# Side-chain changes in an antibody Fv against a DUF3168 domain-containing protein

The target, a DUF3168 domain-containing protein or one domain of it: MNALDATRAWLRAQCPLIDKTDRFNANYLGSQATEYTLCTAGETHREDILGIDHVTYKLTFVAQLPYGATLKGNIAAADFFANLANWLRGAERAHNYPQIAGYEVEKIEASNAGILTSADANAARYQIQITIHTKELEA

The starting Fv: VH: QITLKESGPTLVKPTQTLTLTCTFSGFSLSDYGEAVSWIRQPPGKALEWLASILWNDHTANNPSLKSRLTVTKDTSKNQVVLTMTNMDPVDTATYYCARVRWGMLTPRGLDIWGQGTLVTVSS VL: DIQMTQSPSSLSTSVGDRVTITCRASQDIASFLAWYQQKPGKAPKLLIYAADNLQSGVASRFSGSGSGTDFTFTISSLQPEDVATYFCQQYGGDPWTFGQGTKLEIK

Backbone model:
């Protein structure tokens, strides 16, 4: 699986915060009142002195909620992202990683947990960035 | 198996303070996404939400009653306690505790209820 | 407070019939609406959450639809055990509020 699909599958399989009955997309966020997605945000490649490719994948987990949610809704969003960031830190310490075809995951980082990126008449969007550092596997 | 059960007095006098305990099993209020709510139903009337207490210690009270209501939890005992001051005959109702579970970011209704306890306030 | 208005207040129909109950919210509640069944002397039972999500263990003849202010609850083929009072409840704004109920009976 590519980095996006592998990470989404890993979150669904391993993270207790990911509720399997919620709509959780890949690179897609529709017009539904409540939707979640994991999106690619970039990747950078670096070849080391031995010719081995090192890839840093930047992914964004996005949550879309109805605009005008109550104060409890905003508090729950902040709390969810803080807990997700904590879970990711625990997974890093345990070397619990998604399986990305052709690459070994060396490190996972979370940043910008719970940043509100947009709010309009219909929806508010919150996000967390997930950075995955990988190294090309040798045959 | 998730269960909840209400306990406390079934008869109180006007002006007294009512204390009800919800004892539950099968989930913990220290776990993300778990919450307990108190709801009452006067005989033959609509349900009324009273208060909620969440896994992250936030509480919410019905504004029409907020000065009268206190909700607390004891996570080690799997208990939630509702205290309601200055009881009046209009407060006669069946009192329920019920679980609310959050999905990722939003609640999902009151999915498991206790059997309820009828509290009568004598006039 | 967000007021929930149910229609009809009571309904008498036959086994096998399609039953439709509506709820209207006084303000936009997005999809934050639940439907409950309550039998005499019993606690309510959650049937539908988030307007159209069937609760685990609930029969597939129950369904819900709608968003914003107008919501519909449907029993596709009424069974004898479905005699009860049905309530909607909004959780899109504080305080959480319930409809007055629809009493469903069999002819």
């Amino acid at each position: 699986m590519n980095a996006l699909d592998a990470t989404r599958a890993w979150l669904r399989a391993q993270c207790p915060l990911i509720d399997k009955t919620d709509r959780f997309n890949a690179n897609y966020l529709g017009s539904q009142a409540t939707e979640y997605t994991l999106c690619t945000a970039g990747e950078t490649h670096r070849e080391d002195i031995l010719g081995i490719d090192h890839v840093t994948y930047k992914l964004t987990f996005v949550a879309q909620l109805p605009y005008g949610a109550t104060l409890k809704g905003n508090i729950a969003a902040a709390d969810f992202f803080a807990n997700l960031a904590n879970w990711l830190r625990g997974a890093e310490r345990a070397h619990n990683y998604p399986q990305i075809a052709g690459y070994e995951v060396e490190k996972i980082e979370a940043s910008n947990a719970g940043i509100l990126t947009s709010a309009d008449a219909n929806a508010a969007r919150y996000q967390i960035q997930i950075t995955i550092h990988t190294k090309e596997l040798e045959a | 198996q998730i269960t909840l059960k209400e306990s406390g007095p079934t008869l109180v006098k006007p002006t007294q303070t009512l204390t009800l305990t919800c004892t539950f099993s099968g989930f913990s209020l220290s776990d993300y996404g778990e919450a307990v709510s108190w709801i009452r139903q006067p005989p033959g009337k609509a349900l009324e939400w009273l208060a909620s207490i969440l896994w992250n210690d936030h509480t919410a009270n019905n504004p029409s009653l907020k000065s009268r209501l206190t909700v607390t939890k004891d996570t080690s005992k799997n208990q939630v306690v509702l205290t309601m001051t200055n009881m009046d005959p209009v407060d006669t109702a069946t009192y329920y505790c019920a679980r609310v579970r959050w999905g990722m970011l939003t609640p999902r209704g009151l999915d498991i209820w206790g059997q309820g306890t009828l509290v009568t306030v004598s006039s | 407070d967000i007021q929930m208005t149910q229609s009809p207040s009571s309904l008498s129909t036959s086994v096998g019939d399609r039953v439709t109950i509506t709820c209207r919210a006084s303000q936009d509640i997005a999809s934050f609406l639940a439907w409950y069944q309550q039998k005499p002397g019993k606690a309510p039972k959650l049937l539908i959450y988030a307007a159209d999500n069937l609760q685990s263990g609930v029969a597939s003849r129950f369904s819900g639809s709608g968003s914003g202010t107008d919501f519909t609850f449907t029993i596709s083929s009424l069974q004898p055990e479905d005699v009860a009072t049905y309530f909607c409840q909004q959780y899109g704004g504080d305080p959480w509020t319930f409809g007055q109920g629809t009493k469903l009976e069999i002819k």

All structures and effects on binding were computed, and none was measured in the laboratory. Numbering runs sequentially along each chain rather than following an antibody scheme. Antibody residues are labelled VH or VL, and unlabelled residues belong to the target.

The site combined a hydrophobic patch, where a helix bearing Ala77 and Phe80 met the strand residues Tyr36 and Leu65, with an acidic loop containing Asp19 and Asp22. From CDR-H3, VH Met104 and VH Leu105 covered the patch, while VH Arg108 faced the loop. CDR-H1 and CDR-H2 lay against the helix, and VL reached Pro66 and Lys72. Each trial was built on and compared with the best design so far, called the parent.

## CDR-H3 and the light-chain rim

Trial 1 changed VH proline 107 to isoleucine and VH arginine 108 to lysine, and the modelled interaction became much weaker. The arginine had formed salt bridges with Asp19 and Asp22 and a hydrogen bond to Thr21, whereas the proline had no consistent contact. The variant could not be placed reliably on the target, leaving its new contacts unknown.

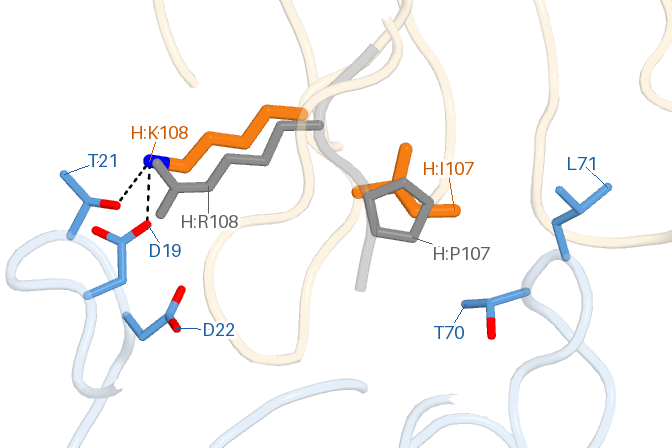
VH arginine 108 to lysine and VH proline 107 to isoleucine near Asp19, Asp22 and Leu71, with old side chains gray, new ones orange and target residues blue. Dashes in these pictures mark polar contacts in a single prediction; the text follows the consensus of the predictions, so the two can differ.

Trial 2 paired VH proline 107 to isoleucine with VL glycine 93 to serine, giving a far weaker modelled interaction. The glycine had only grazed Thr70, and no dependable pose emerged, so contacts did not explain the loss.

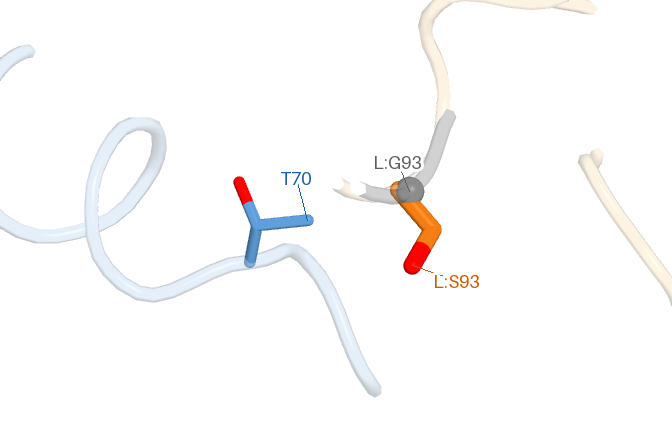
VL glycine 93 to serine near Thr70, laid onto the parent's pose.

In trial 3, VH proline 107 to isoleucine and VL serine 31 to asparagine greatly weakened the modelled interaction. The serine had merely brushed Ala33, and the variant's placement was uncertain. Suspicion fell on the recurring change: proline restricts the backbone, so it may shape CDR-H3 even without touching the target.

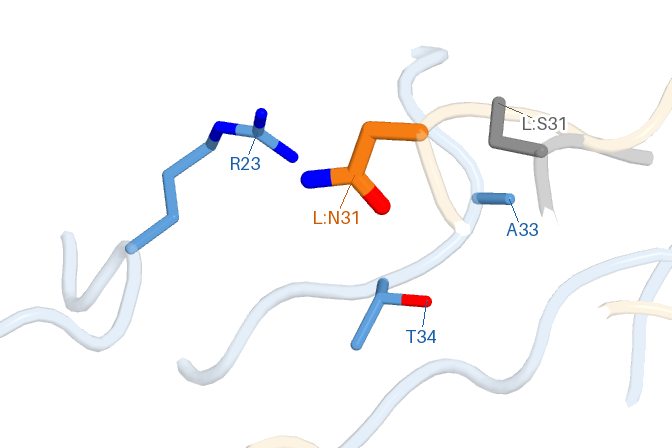
VL serine 31 to asparagine beside Arg23, Ala33 and Thr34.

## The hydrophobic patch and the helix

Trial 4 changed VH asparagine 56 to tyrosine and VH leucine 105 to phenylalanine; the modelled interaction was much weaker. The leucine had nestled among Tyr36, Leu65, Ala77, Phe80 and Phe81, while the asparagine lightly touched Ile75 and Asp79. Either new ring might have crowded the interface, but there was no trustworthy pose to check.

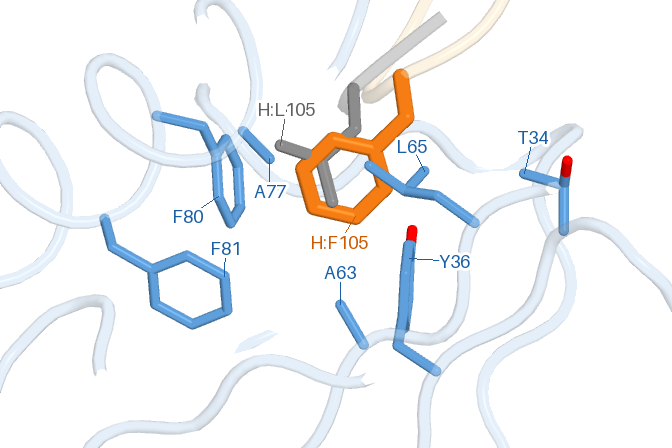
VH leucine 105 to phenylalanine among Tyr36, Leu65, Ala77 and Phe80.

With VH leucine 105 to glutamine and VH threonine 106 to leucine, trial 5 sharply weakened the modelled interaction. The threonine had skimmed Thr34, Tyr36 and Leu65, and the new contacts were unresolved. Burying a polar amide in leucine's hydrophobic surroundings was a plausible cost, although the neighbouring change could also have contributed.

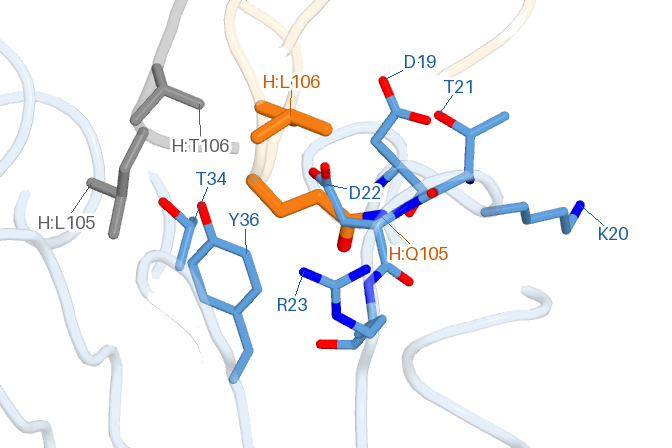
VH leucine 105 to glutamine and VH threonine 106 to leucine, laid onto the parent's pose, with Asp22, Thr34 and Tyr36.

Trial 6 combined VH tyrosine 32 to lysine with VL glycine 93 to serine, and the modelled interaction became far weaker. Unlike the peripheral glycine, the tyrosine had rested against Leu17, Asp79 and Phe80. No reliable pose resulted. Lysine could in principle pair with Asp79, but would probably cover the nonpolar neighbours less well than a ring.

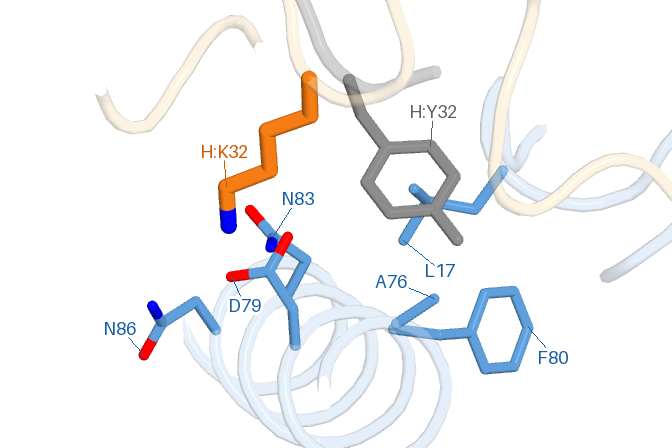
VH tyrosine 32 to lysine near Leu17, Asp79 and Phe80, laid onto the parent's pose.

Changing VH tryptophan 55 to methionine and VH tryptophan 102 to tyrosine in trial 7 left the modelled interaction much weaker. VH Trp55 had lain against Asp79 and hydrogen-bonded to it, while VH Trp102 made glancing contact with Asp19 and Ala76. Methionine's side chain cannot donate that bond, a possible explanation that the uncertain structure could not confirm.

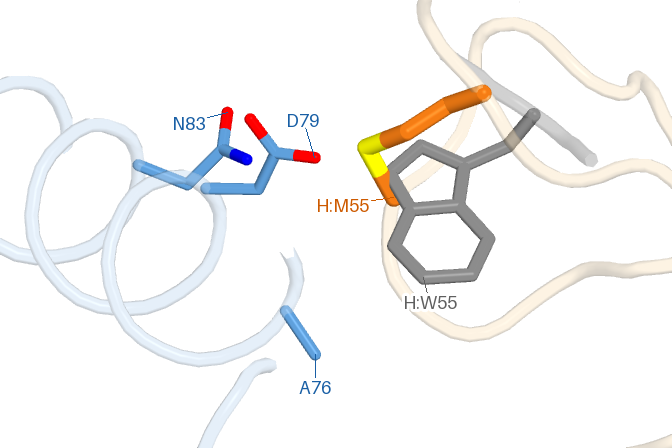
VH tryptophan 55 to methionine beside Ala76, Asp79 and Asn83.

## The acidic loop and the edges of the site

Trial 8 changed VH glycine 103 to asparagine and VL phenylalanine 32 to tyrosine, greatly weakening the modelled interaction. The glycine had been just within reach of Asp19 and Asp22, and the phenylalanine had leaned on Pro66. Without a credible pose, strain in CDR-H3 could not be distinguished from a poorly accommodated hydroxyl.

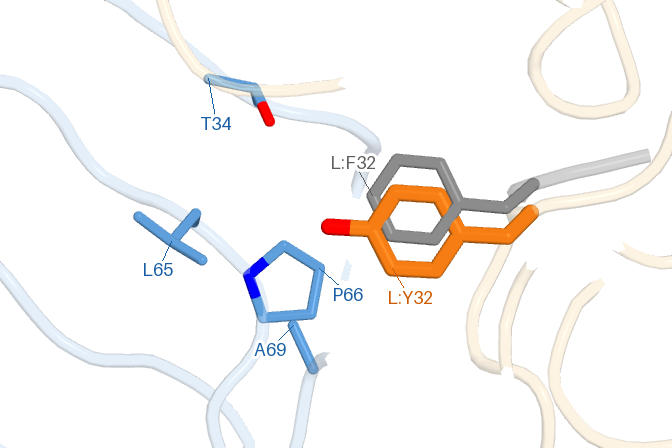
VL phenylalanine 32 to tyrosine near Leu65 and Pro66.

In trial 9, VH arginine 108 to histidine and VL aspartate 94 to methionine produced a far weaker modelled interaction. The arginine had paired with Asp19 and Asp22, and the VL aspartate with Lys72. The new contacts were uncertain, but methionine is neutral and histidine mostly so, which suggested a loss of charge complementarity.

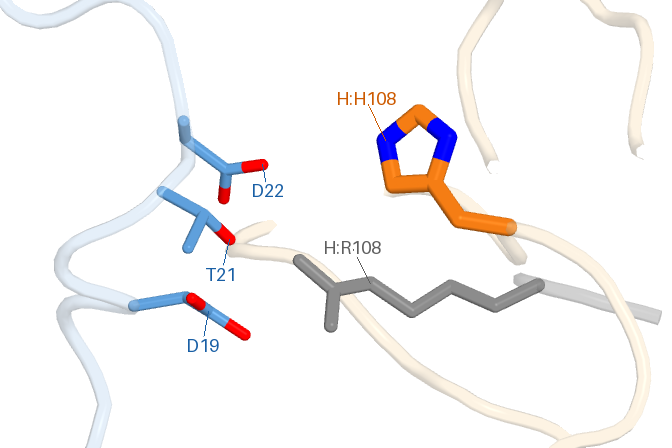
VH arginine 108 to histidine beside Asp19, Thr21 and Asp22.

Trial 10 changed VH histidine 58 to tyrosine and VL tyrosine 49 to leucine; the modelled interaction weakened, though less severely. The histidine had rested on Ile75, and the framework tyrosine had grazed Thr21. The variant lacked a dependable placement, and the cause remained unclear.

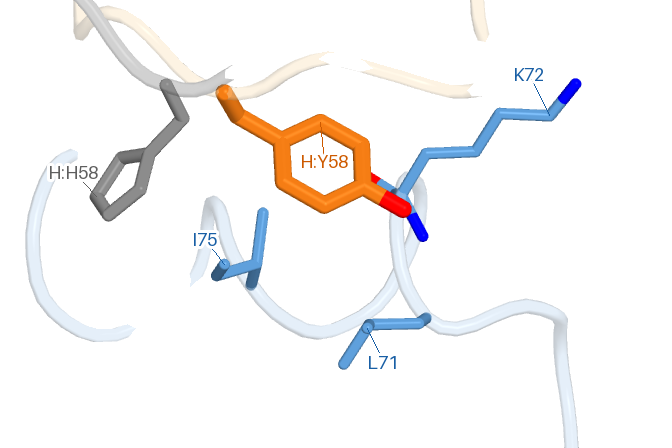
VH histidine 58 to tyrosine near Leu71, Lys72 and Ile75.

Trial 11 combined VH arginine 108 to lysine with VL serine 31 to asparagine, and the modelled interaction became much stronger. Of the arginine's contacts, lysine kept only the salt bridge to Asp22, but VH Arg101 gained one to Asp19. VL Asn31 brushed Ala33 just as serine had. Giving each aspartate its own positive partner may have suited the loop, although neither change was tested alone. This variant became the parent. Both changes had fared badly alongside VH Ile107, which added to the case against that isoleucine.

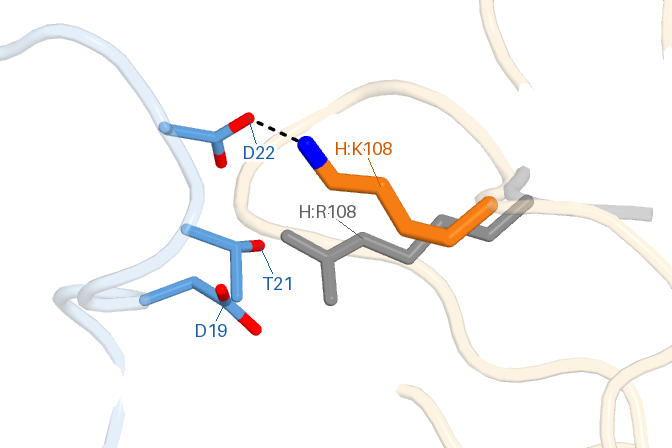
VH arginine 108 to lysine beside Asp19, Thr21 and Asp22.

## CDR-H1, CDR-H3 and CDR-L3

In trial 12, VH tyrosine 32 to lysine and VL glycine 92 to serine made the modelled interaction much weaker than the new parent's. The glycine had scarcely reached Thr70, and the new pose was unreliable. As in trial 6, removing the ring from Leu17, Asp79 and Phe80 was a plausible cause.

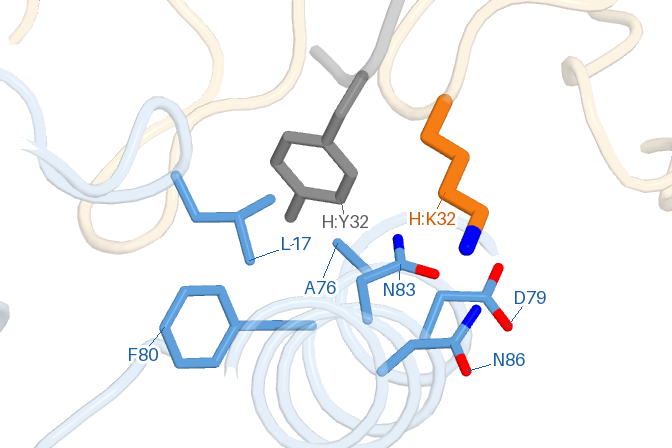
VH tyrosine 32 to lysine near Leu17, Asp79 and Phe80.

Trial 13 repeated VH proline 107 to isoleucine with VL glycine 93 to serine, and the modelled interaction again weakened sharply. Neither original residue consistently touched the target in this parent, and the variant could not be positioned with confidence. An effect on loop shape seemed more likely than a lost contact.

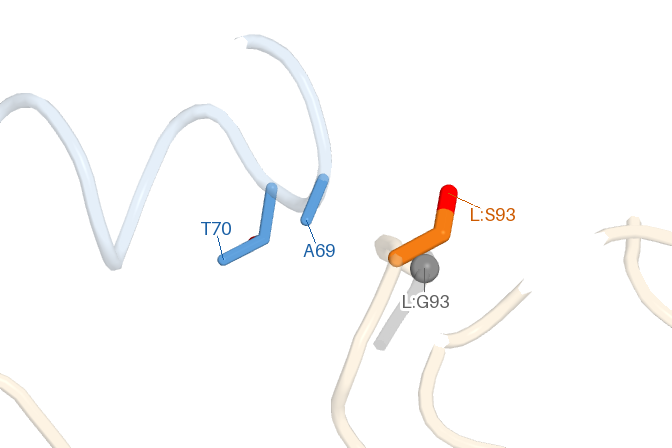
VL glycine 93 to serine near Ala69 and Thr70.

Trial 14 changed VH aspartate 31 to threonine and VH proline 107 to isoleucine, yielding a far weaker modelled interaction. Neither position had a persistent contact to lose, and no clear pose emerged. The proline replacement had now fared poorly with every partner tried, consistent with a structural role for the ring.

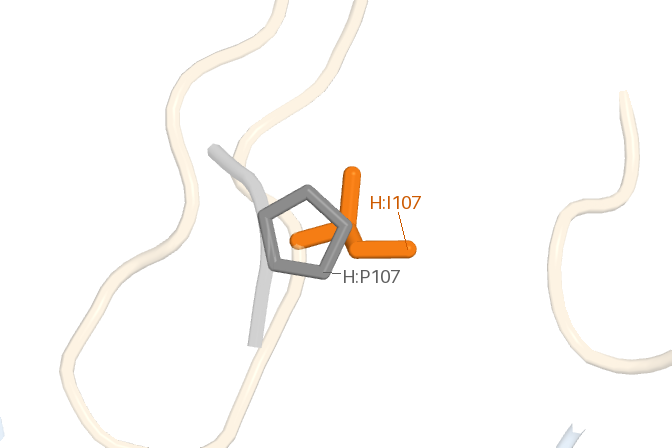
VH proline 107 to isoleucine, with no target residue close enough to be drawn.

With VH tyrosine 32 to lysine and VH tryptophan 102 to threonine, trial 15 greatly weakened the modelled interaction. In the parent, the tyrosine covered Leu17, Asp79 and Phe80, and the tryptophan lay against Ala76. The new contacts were unresolved, but losing both rings probably reduced packing along the helix.

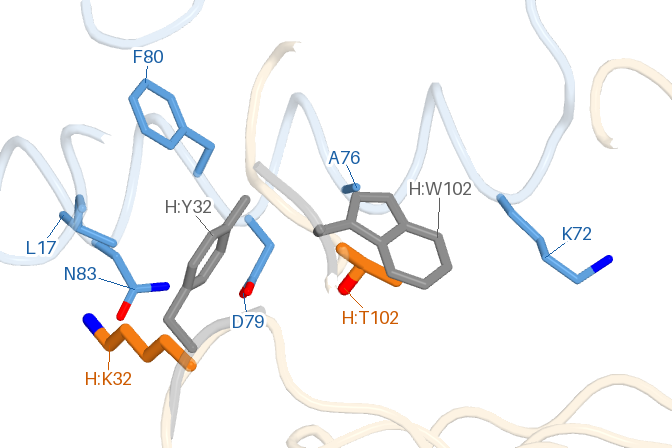
VH tyrosine 32 to lysine and VH tryptophan 102 to threonine, laid onto the parent's pose, near Leu17, Ala76, Asp79 and Phe80.

Trial 16 changed VH leucine 105 to isoleucine and VL glycine 93 to serine, and the modelled interaction grew stronger. Isoleucine retained the backbone hydrogen bond to Tyr36 and the packing against Tyr36, Leu65, Ala77 and Phe80, while exchanging the parent's Ala63 contact for Ala76. The serine lightly touched Thr70. Elsewhere, VH Arg101 gained a hydrogen bond to Thr21, VH Lys108 gained one to that residue's backbone, and VH Met104 reached Asp19, while VL Ala30 lost contact with Pro66. A hydrophobic side chain of equal size but different branching may have seated CDR-H3 better, though the serine's share could not be separated. Both changes were kept.

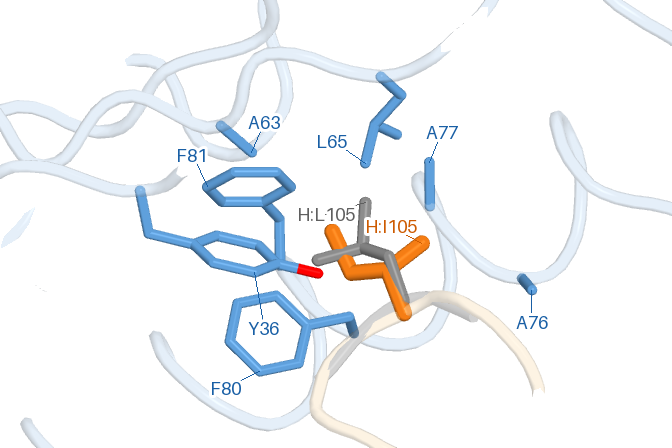
VH leucine 105 to isoleucine among Tyr36, Ala63, Leu65, Ala76 and Phe80.

## The whole interface

The best design overall came from trial 16 and carried VH Ile105, VH Lys108, VL Asn31 and VL Ser93. Its modelled interaction was much stronger than the starting design's, and its interface was predicted with moderate confidence.

Its sequence: VH: QITLKESGPTLVKPTQTLTLTCTFSGFSLSDYGEAVSWIRQPPGKALEWLASILWNDHTANNPSLKSRLTVTKDTSKNQVVLTMTNMDPVDTATYYCARVRWGMITPKGLDIWGQGTLVTVSS VL: DIQMTQSPSSLSTSVGDRVTITCRASQDIANFLAWYQQKPGKAPKLLIYAADNLQSGVASRFSGSGSGTDFTFTISSLQPEDVATYFCQQYGSDPWTFGQGTKLEIK

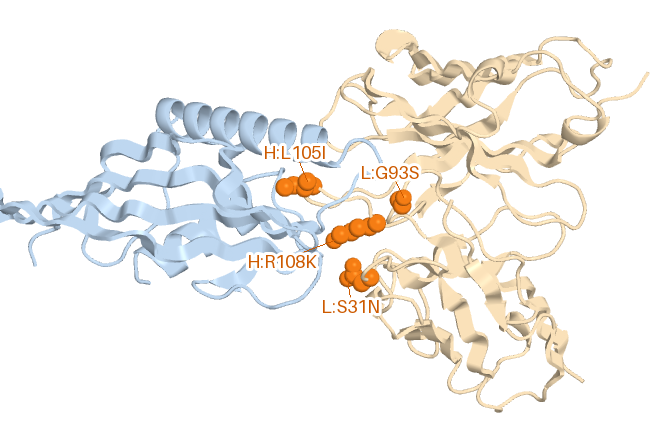
The final complex, with the target pale blue, the Fv pale orange and side chains that differ from the start as orange spheres.

At the centre, the predictions favored a hydrophobic CDR-H3 tip, with VH Met104 and VH Ile105 against Tyr36 and Phe80 and backbone hydrogen bonds to Asp22 and Tyr36. At the acidic loop they favored positive partners, VH Arg101 for Asp19 and VH Lys108 for Asp22. Aromatic residues surrounded this core: VH Tyr32, VH Trp55 and VH His58 along the helix, and VL Phe32 on Pro66. In the final model, VL Tyr91, VL Asp94 and VL Trp96 hydrogen-bonded to Thr70, while VH Trp102 and VH Pro107 lay against Leu71.

Because changes came in pairs, the warnings remained inferences. The predictions most consistently disfavored isoleucine at VH 107 and lysine at VH 32. Thinner evidence argued against an aromatic or polar residue at VH 105, and against removing the charges at VH 108 and VL 94 together. On the whole, they favored conservative changes that preserved the charge pairing, the aromatic rim and the CDR-H3 proline.